# Reshaping a minibinder for an M41 peptidase domain

Our target was a peptidase M41 domain-containing protein from a Chloroflexota bacterium: MIKHPPSRRSTPEEVAFHEAGHVVVGHRLGLELVDVDVVPDSEGGYGHTNFRAPGWFRRQRPMDDRHRRFVEAVVTTFVAGSAAEARLSGFVNAEAGSFDLDAVAREWVLYLVPSSRAEERLKELGATVAAMVSDPANWAAIELVAETLLKQKRLSASEALGLAASAAAAGQP

We began with this 76-residue minibinder: MSKIRRIRREIRRKQRRVADQHGDGDWPFDMNDIEDLDIDEEEYEPLTEEELEEIKEEIERLEEELRRLEEEERRR

This is the structural model for those sequences.
């Protein structure tokens, strides 16, 4: 895991929103959630949002439509943690690079586009994620999942997705 | 990398190896650690039943150690 040093440590609330961003966006993009927690494993560390990887997936295998869709879902969901955290703070922090994808996300994008287009694709993904997080239904789901994580520390897939679904319905205009 | 994160990563790598042996294939990964999805399919000899059981037992031991360390971390 590559972690960018923030200007300060993430708070427990920021960690919870980071993980809730993974939960909600990953589910929307078709990833199968296993569970989520905000149990720290070191100072400044995030929690854990576990999804299932399909057994047919291999990064170095020829790219077909299902591989491409999985890669897109994974990298988009990866960015969503930082995007949810950034919206919670009230800042799109360009200096902290929260919408600039880290080196890991860049490597994943190279399965989708040539290296000459990688930066452009990363910015497109960041904008897509910002829009998803800004959607009122998605944000309501992220808030409820994050708030519940702060209290319960761990959620199963059925618990987290049930919360997300109920909150999303209430948040629709 | 903290000890807890290293243990979580090791558990996932072993779970992947078990899933590959059975051909069902799906395995869990942590979205905060997607580099673990970069593991190529290995051209290993199939595990014997004894080796498979040893890996499953090691997963159980690692999960126990993980729970202990996570509980200790929460109390800080």
């Amino acid at each position: 895991m590559i972690k960018h040093p923030p200007s300060r440590r993430s708070t427990p609330e920021e960690v919870a929103f980071h993980e809730a961003g993974h939960v909600v966006v990953g589910h929307r993009l078709g990833l199968e959630l296993v569970d989520v927690d905000v149990v720290p494993d070191s100072e400044g560390g995030y929690g854990h949002t576990n999804f299932r990887a399909p057994g047919w997936f291999r990064r170095q295998r020829p790219m077909d439509d299902r591989h491409r869709r999985f890669v897109e879902a994974v990298v988009t969901t990866f960015v969503a943690g930082s995007a949810a955290e950034a919206r919670l703070s009230g800042f799109v922090n360009a200096e902290a690079g929260s919408f600039d994808l880290d080196a890991v996300a860049r490597e994943w994008v190279l399965y989708l586009v040539p290296s000459s287009r990688a930066e452009e694709r990363l910015k497109e993904l960041g904008a897509t994620v910002a829009a998803m997080v800004s959607d009122p239904a998605n944000w309501a789901a992220i808030e409820l999942v994050a708030e519940t994580l702060l209290k319960q520390k761990r959620l199963s897939a059925s618990e987290a997705l049930g919360l997300a679904a109920s909150a999303a319905a209430a948040g629709q205009p | 990398m903290s000890k807890i994160r290293r243990i979580r990563r090791e558990i996932r790598r072993k779970q992947r190896r078990v899933a590959d042996q059975h051909g069902d294939g799906d395995w869990p990964f942590d979205m905060n650690d997607i580099e673990d999805l970069d593991i190529d399919e290995e051209e290993y000899e199939p595990l014997t039943e004894e080796e498979l059981e040893e890996i499953k037992e090691e997963i159980e031991r690692l999960e126990e150690e993980l729970r202990r360390l996570e509980e200790e971390e929460r109390r800080r």

In the starting model, a short binder strand paired with the target's backbone at Phe51 and Ala53. The following loop lay against a hydrophobic target surface that included Val74, Phe78 and Trp108, while the binder's first helix reached the target's Asp41 and His48.

Every structure and outcome here was computed, and none was measured. A script chose the mutations, applying them each time to the running best.

## 1. F29D

The binder's Phe29 sat in the paired strand, with its ring against the target's Phe51, Arg52, Ala53 and Phe70. With aspartate there, predicted binding was far weaker, and the starting design remained the running best.

The variant could not be placed reliably on the target. A small, charged side chain was probably a poor substitute for a ring in these largely nonpolar surroundings.

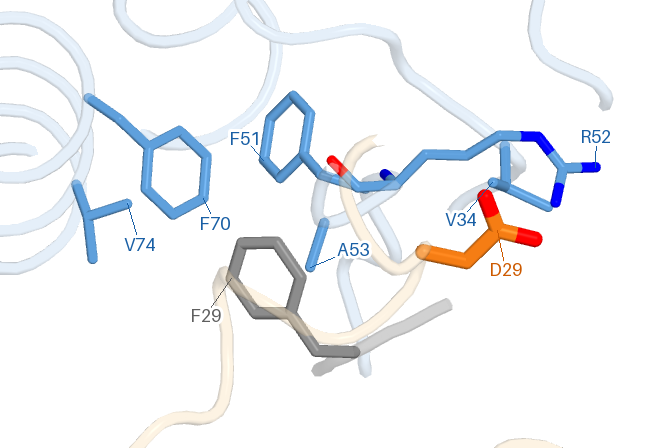
F29D laid onto the earlier pose near the target's Phe51 and Phe70, with the old side chain gray, the new one orange and target residues blue. The close-ups each come from a single predicted structure, whose polar contacts are dashed; the text counts only contacts that most of the models share.

## 2. D38N+R74L

Asp38, in the binder's loop, formed a salt bridge with the target's Arg59 and a hydrogen bond with its Gln60. Arg74, in the second helix, had no steady partner. The pair was predicted to be helpful and became part of the running best.

Asn38 only grazed the target's Arg58, but Leu74 settled against its Val39 and Lys153. That new nonpolar contact may have outweighed the lost salt bridge, although neither mutation was tested alone.

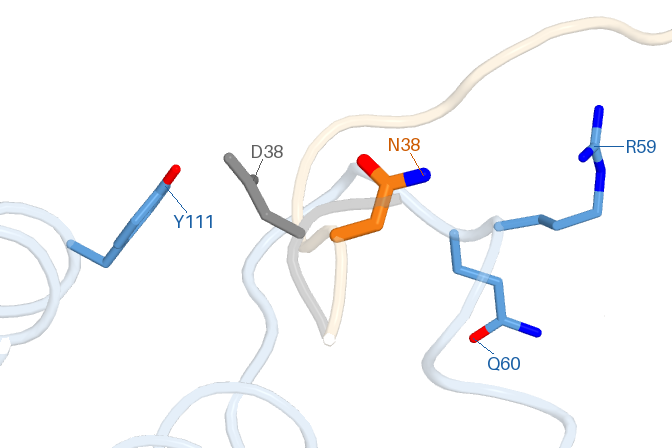
D38N beside the target's Arg59, Gln60 and Tyr111.

## 3. D24W+E41T

These binder loop residues were peripheral, with Asp24 brushing the target's Arg58 and Glu41 its Gln60. Computed binding went down, and both mutations were dropped.

Trp24 and Thr41 scarcely reached the target either, while the binder's Arg8 lost its contacts with the target's Asp37 and His48. The tryptophan apparently found no surface to bury itself against.

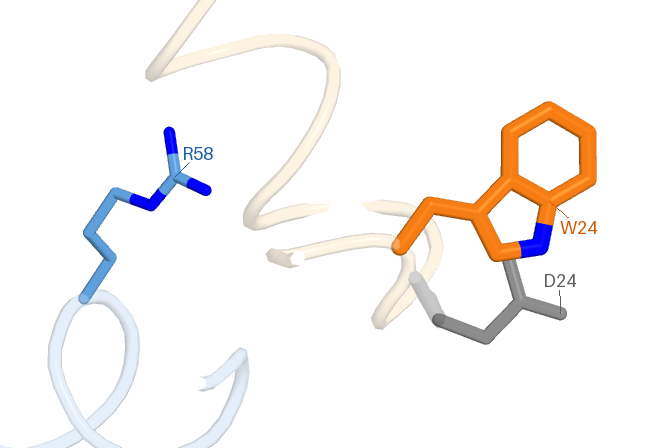
D24W near the target's Arg58.

## 4. F29Y

In the running best, the binder's Phe29 touched the target's Val74 as well as its earlier partners. The tyrosine design underperformed in silico and was set aside.

Tyr29 kept the strand pairing and most of the packing, but lost Val74. Even one added hydroxyl seemed to fit this nonpolar site less well.

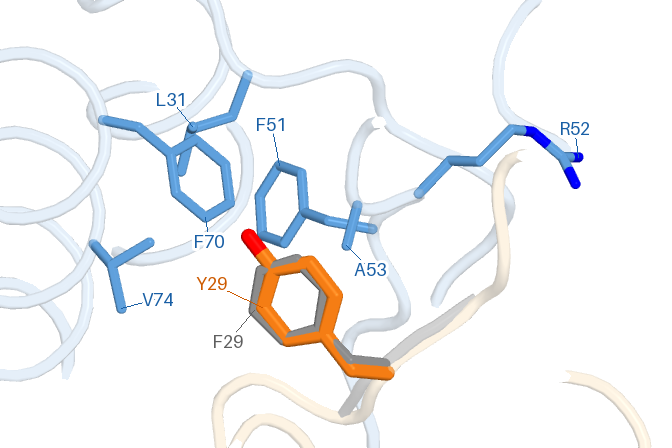
F29Y among the target's Phe51, Phe70 and Val74.

## 5. D40N+E70R

The binder's loop residue Asp40 formed a salt bridge with the target's Arg61. Glu70, in the second helix, formed another with the target's Arg154, while touching its Val39 and lying near its Asp37. Predicted binding was weaker, so the running best stood.

Asn40 had no lasting contact. Arg70 paired with Asp37 but brought a positive charge close to Arg154. Giving up two salt bridges for one was plausibly a poor exchange.

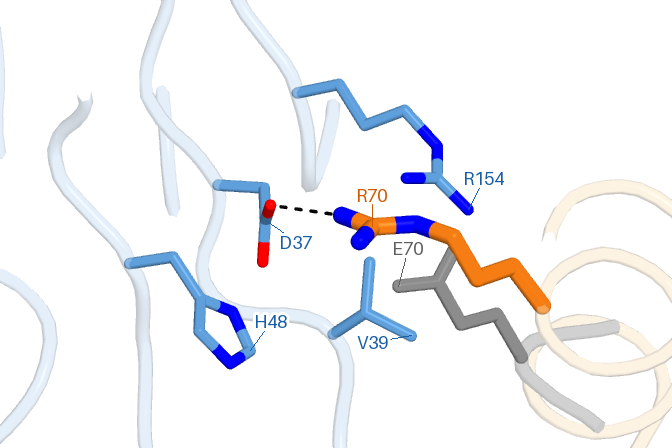
E70R with the target's Asp37, Val39 and Arg154.

## 6. W27D

Trp27, in the binder's strand, shared a backbone hydrogen bond with the target's Ala53 and rested against that residue and Arg58. The mutation was expected to hurt and was not kept.

Asp27 made only glancing contacts, and the backbone bond was gone. This suggested that the large ring helped hold the strand in place.

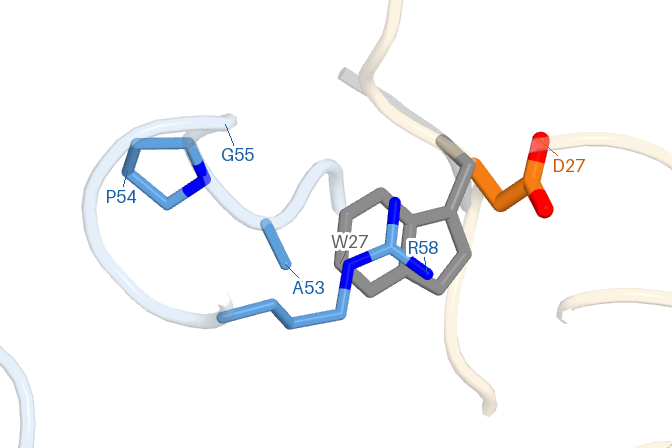
W27D beside the target's Ala53, Pro54 and Arg58.

## 7. M31I

Just past the strand, the binder's Met31 nestled among the target's His22, Phe51, Val74, Thr77 and Phe78, with a backbone hydrogen bond to Thr49. Computed binding went up, giving us a new running best.

Ile31 kept all of this and added packing against Thr49. The binder's Asn32 and Arg12 also gained hydrogen bonds to the target's His22 and Asn50, respectively. The branched, less flexible side chain probably filled the pocket more snugly.

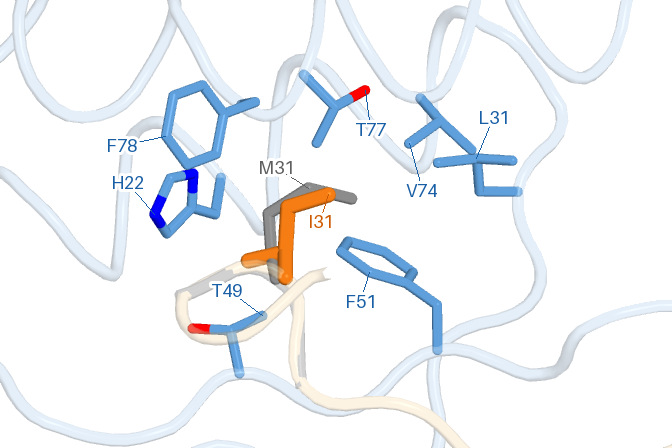
M31I surrounded by the target's His22, Thr49, Phe51 and Phe78.

## 8. M1F+E41A+L74I

The binder's Met1 and Glu41 had no steady partners, whereas Leu74 lay against the target's Val39 and Lys153. This design underperformed badly in silico and was discarded.

Phe1 and Ala41 only skimmed the target, and Ile74 kept Val39 but lost Lys153. Leucine's shape may have mattered, but these modest changes did not explain so large a drop.

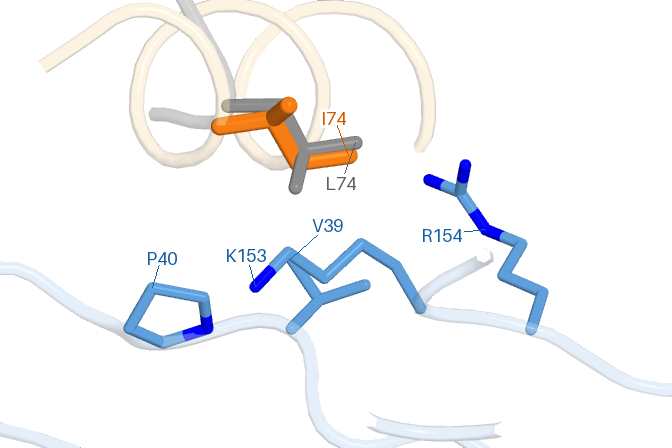
L74I near the target's Val39, Pro40 and Lys153.

## 9. F29E+I31L

The binder's Phe29 and Ile31 occupied neighboring hydrophobic sites, both touching the target's Phe51 and Val74. Computed binding fell sharply, and neither mutation was carried forward.

No dependable pose emerged. Given the aspartate result, a negative charge at position 29 was the likelier cause, and leucine at 31 could not be judged separately.

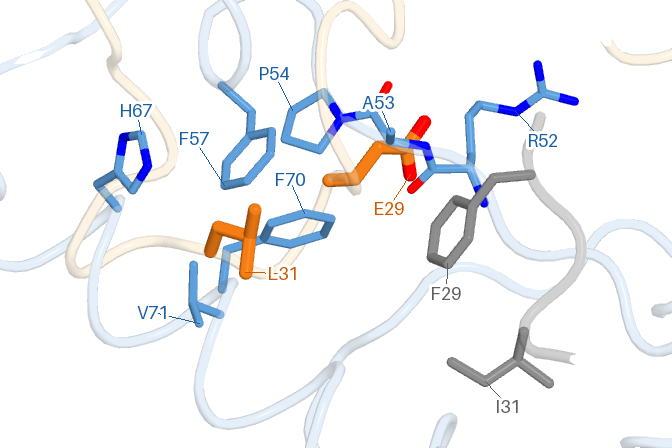
F29E+I31L laid onto the earlier pose, with the target's Arg52, Ala53, Phe57 and Phe70.

## 10. R5L+L74D

Arg5, in the binder's first helix, lightly touched the target's Asp41, while Leu74 still covered its Val39 and Lys153. The pair was predicted to be very harmful, leaving the running best unchanged.

Leu5 made little contact and Asp74 none that lasted. The binder's Ile4 and Arg8 also lost packing. A carboxylate presumably could not replace leucine's nonpolar contact, though the first helix may have contributed too.

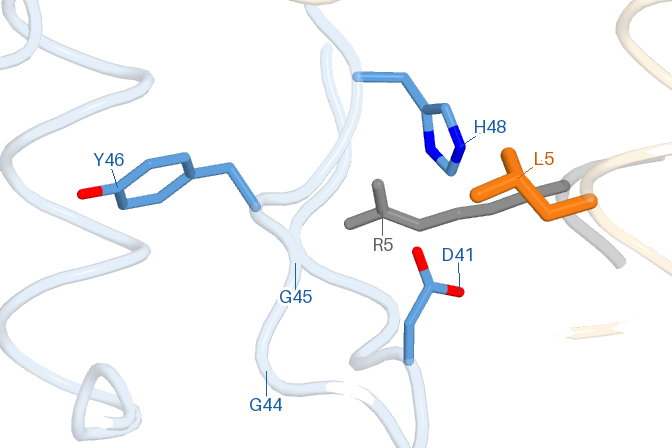
R5L near the target's Asp41, Tyr46 and His48.

## 11. I39V+K56E

The binder's loop residue Ile39 leaned on the target's Phe57, and Lys56, in the second helix, had no regular partner. Predicted binding was stronger, and both mutations joined the running best.

The binder's Val39 now lay against the target's Arg58, and its backbone hydrogen-bonded to Gln60. Glu56 remained unengaged. The smaller side chain may have let the loop resettle, but an indirect effect of the charge reversal was also possible.

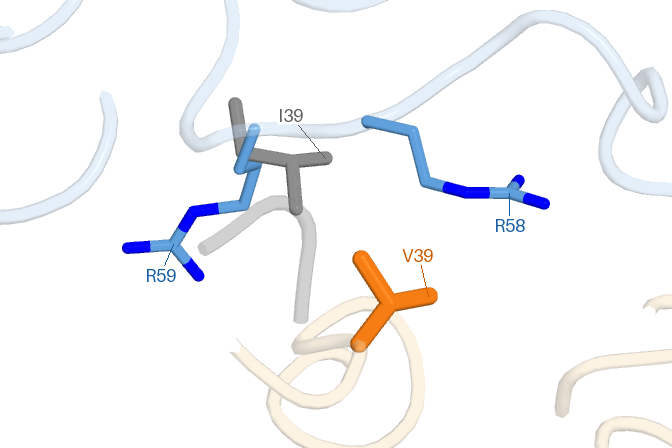
I39V near the target's Arg58 and Arg59, with the old binder laid onto the new pose.

## 12. R5N+D40E+E70R

By now the binder's Arg5 touched and hydrogen-bonded to the target's Tyr46. Asp40 brushed the target's Gln60, and Glu70 still bridged to its Arg154. Together these mutations were expected to hurt, and none was retained.

Asn5 lost Tyr46, Glu40 found no partner, and Arg70 again paired with the target's Asp37 while approaching Arg154. Repulsion there would fit both designs containing E70R, although neither isolated it.

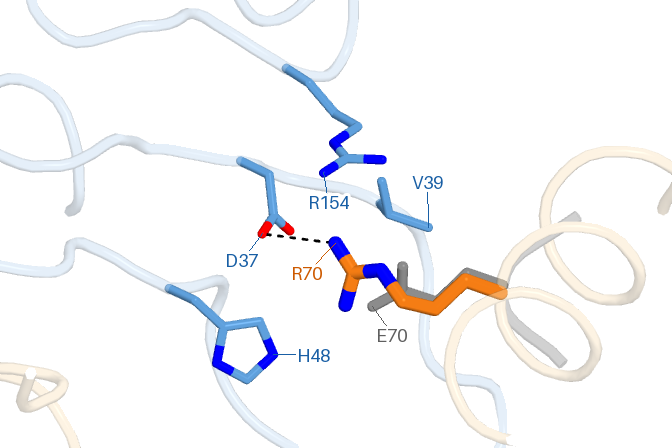
E70R among the target's Asp37, Val39, His48 and Arg154.

## 13. D26P+E73M

Asp26, just before the binder's strand, touched the target's Arg52 and sat near its Glu32. Glu73, in the second helix, lay along the target's Pro40, Asp41 and Ser42, hydrogen-bonding to the serine's side chain and backbone. Computed binding went down, so the running best stayed.

Pro26 kept Arg52 and Met73 kept Pro40 and Asp41, but the serine bonds disappeared. Removing like-charge neighbors apparently did not compensate, and proline may also have constrained the loop.

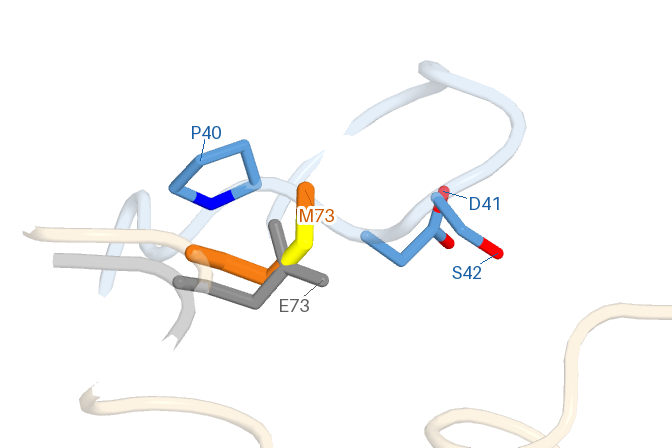
E73M beside the target's Pro40, Asp41 and Ser42.

## 14. R12D+F29W

Arg12, in the binder's first helix, just reached the target's Asn50, and Phe29 held its usual site between the target's Phe51 and Phe70. Predicted binding was much weaker, and the pair was dropped.

Asp12 had no stable contact. Trp29 preserved the strand pairing but lost Phe70, and the binder's N-terminus lost contacts with the target's Asp41 and Glu43. The larger ring may have fitted poorly, though either mutation could have been responsible.

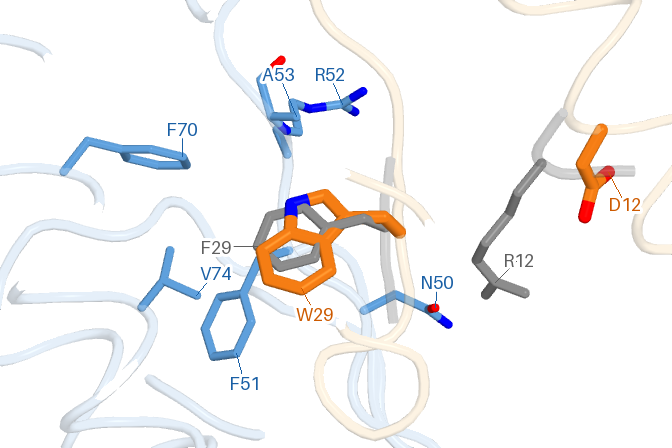
R12D+F29W with the target's Asn50, Phe51, Phe70 and Val74.

## 15. Q15M+D20F+Q21H

Of these residues in the binder's first helix, only Asp20 engaged the target, through a salt bridge with Arg58. The design outperformed the running best in silico and replaced it.

None of the new side chains made steady contact. Elsewhere, the binder's Tyr44 came to rest on Arg58, and its Arg5 engaged the target's His48 and the backbone of Tyr46. The benefit was probably indirect, and the contacts did not reveal which mutation supplied it.

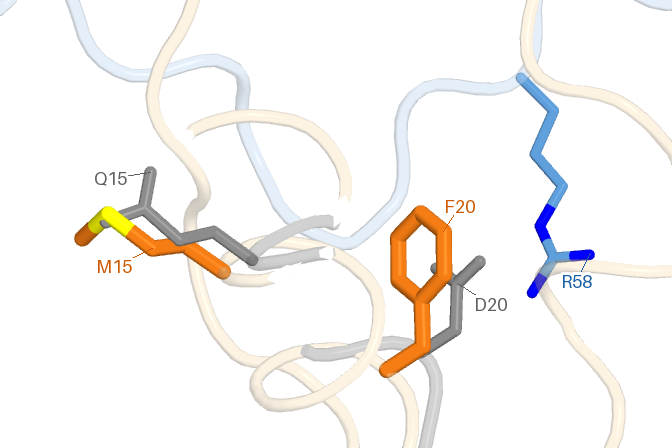
Q15M and D20F shown with the target's Arg58.

## What the predictions favored

Design 15 was the best overall, with far stronger predicted binding than the start. It carried Q15M+D20F+Q21H+M31I+D38N+I39V+K56E+R74L.

Its sequence was: MSKIRRIRREIRRKMRRVAFHHGDGDWPFDINDIEDLNVDEEEYEPLTEEELEEIEEEIERLEEELRRLEEEELRR

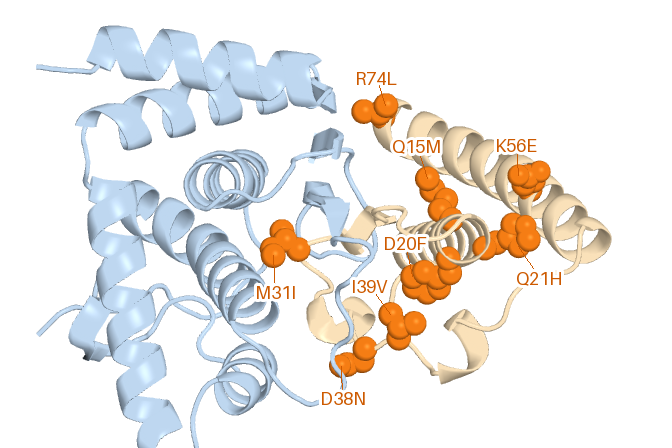
The whole final complex, with the target pale blue, the binder pale orange and side chains that differ from the start as orange spheres.

The predictions favored a binder strand paired with the target's backbone and supported by well-fitted hydrophobic side chains: tryptophan at 27, phenylalanine at 29 and isoleucine just beyond it at 31. Single mutations supported each choice. The binder's Ile34 and Leu37 extended this surface to the target's Trp108, and its Asn32 hydrogen-bonded to the target's His18, Glu19 and His22, though these positions were never varied.

On the flanks, where the evidence came from combined mutations, the favored binder had arginine at 5, leucine at 74, and glutamates at 70 and 73 facing the target's Arg154 and Ser42. The predictions argued against giving up those polar contacts, placing acidic residues at binder positions 27, 29 or 74, or enlarging the ring at 29, even by a hydroxyl.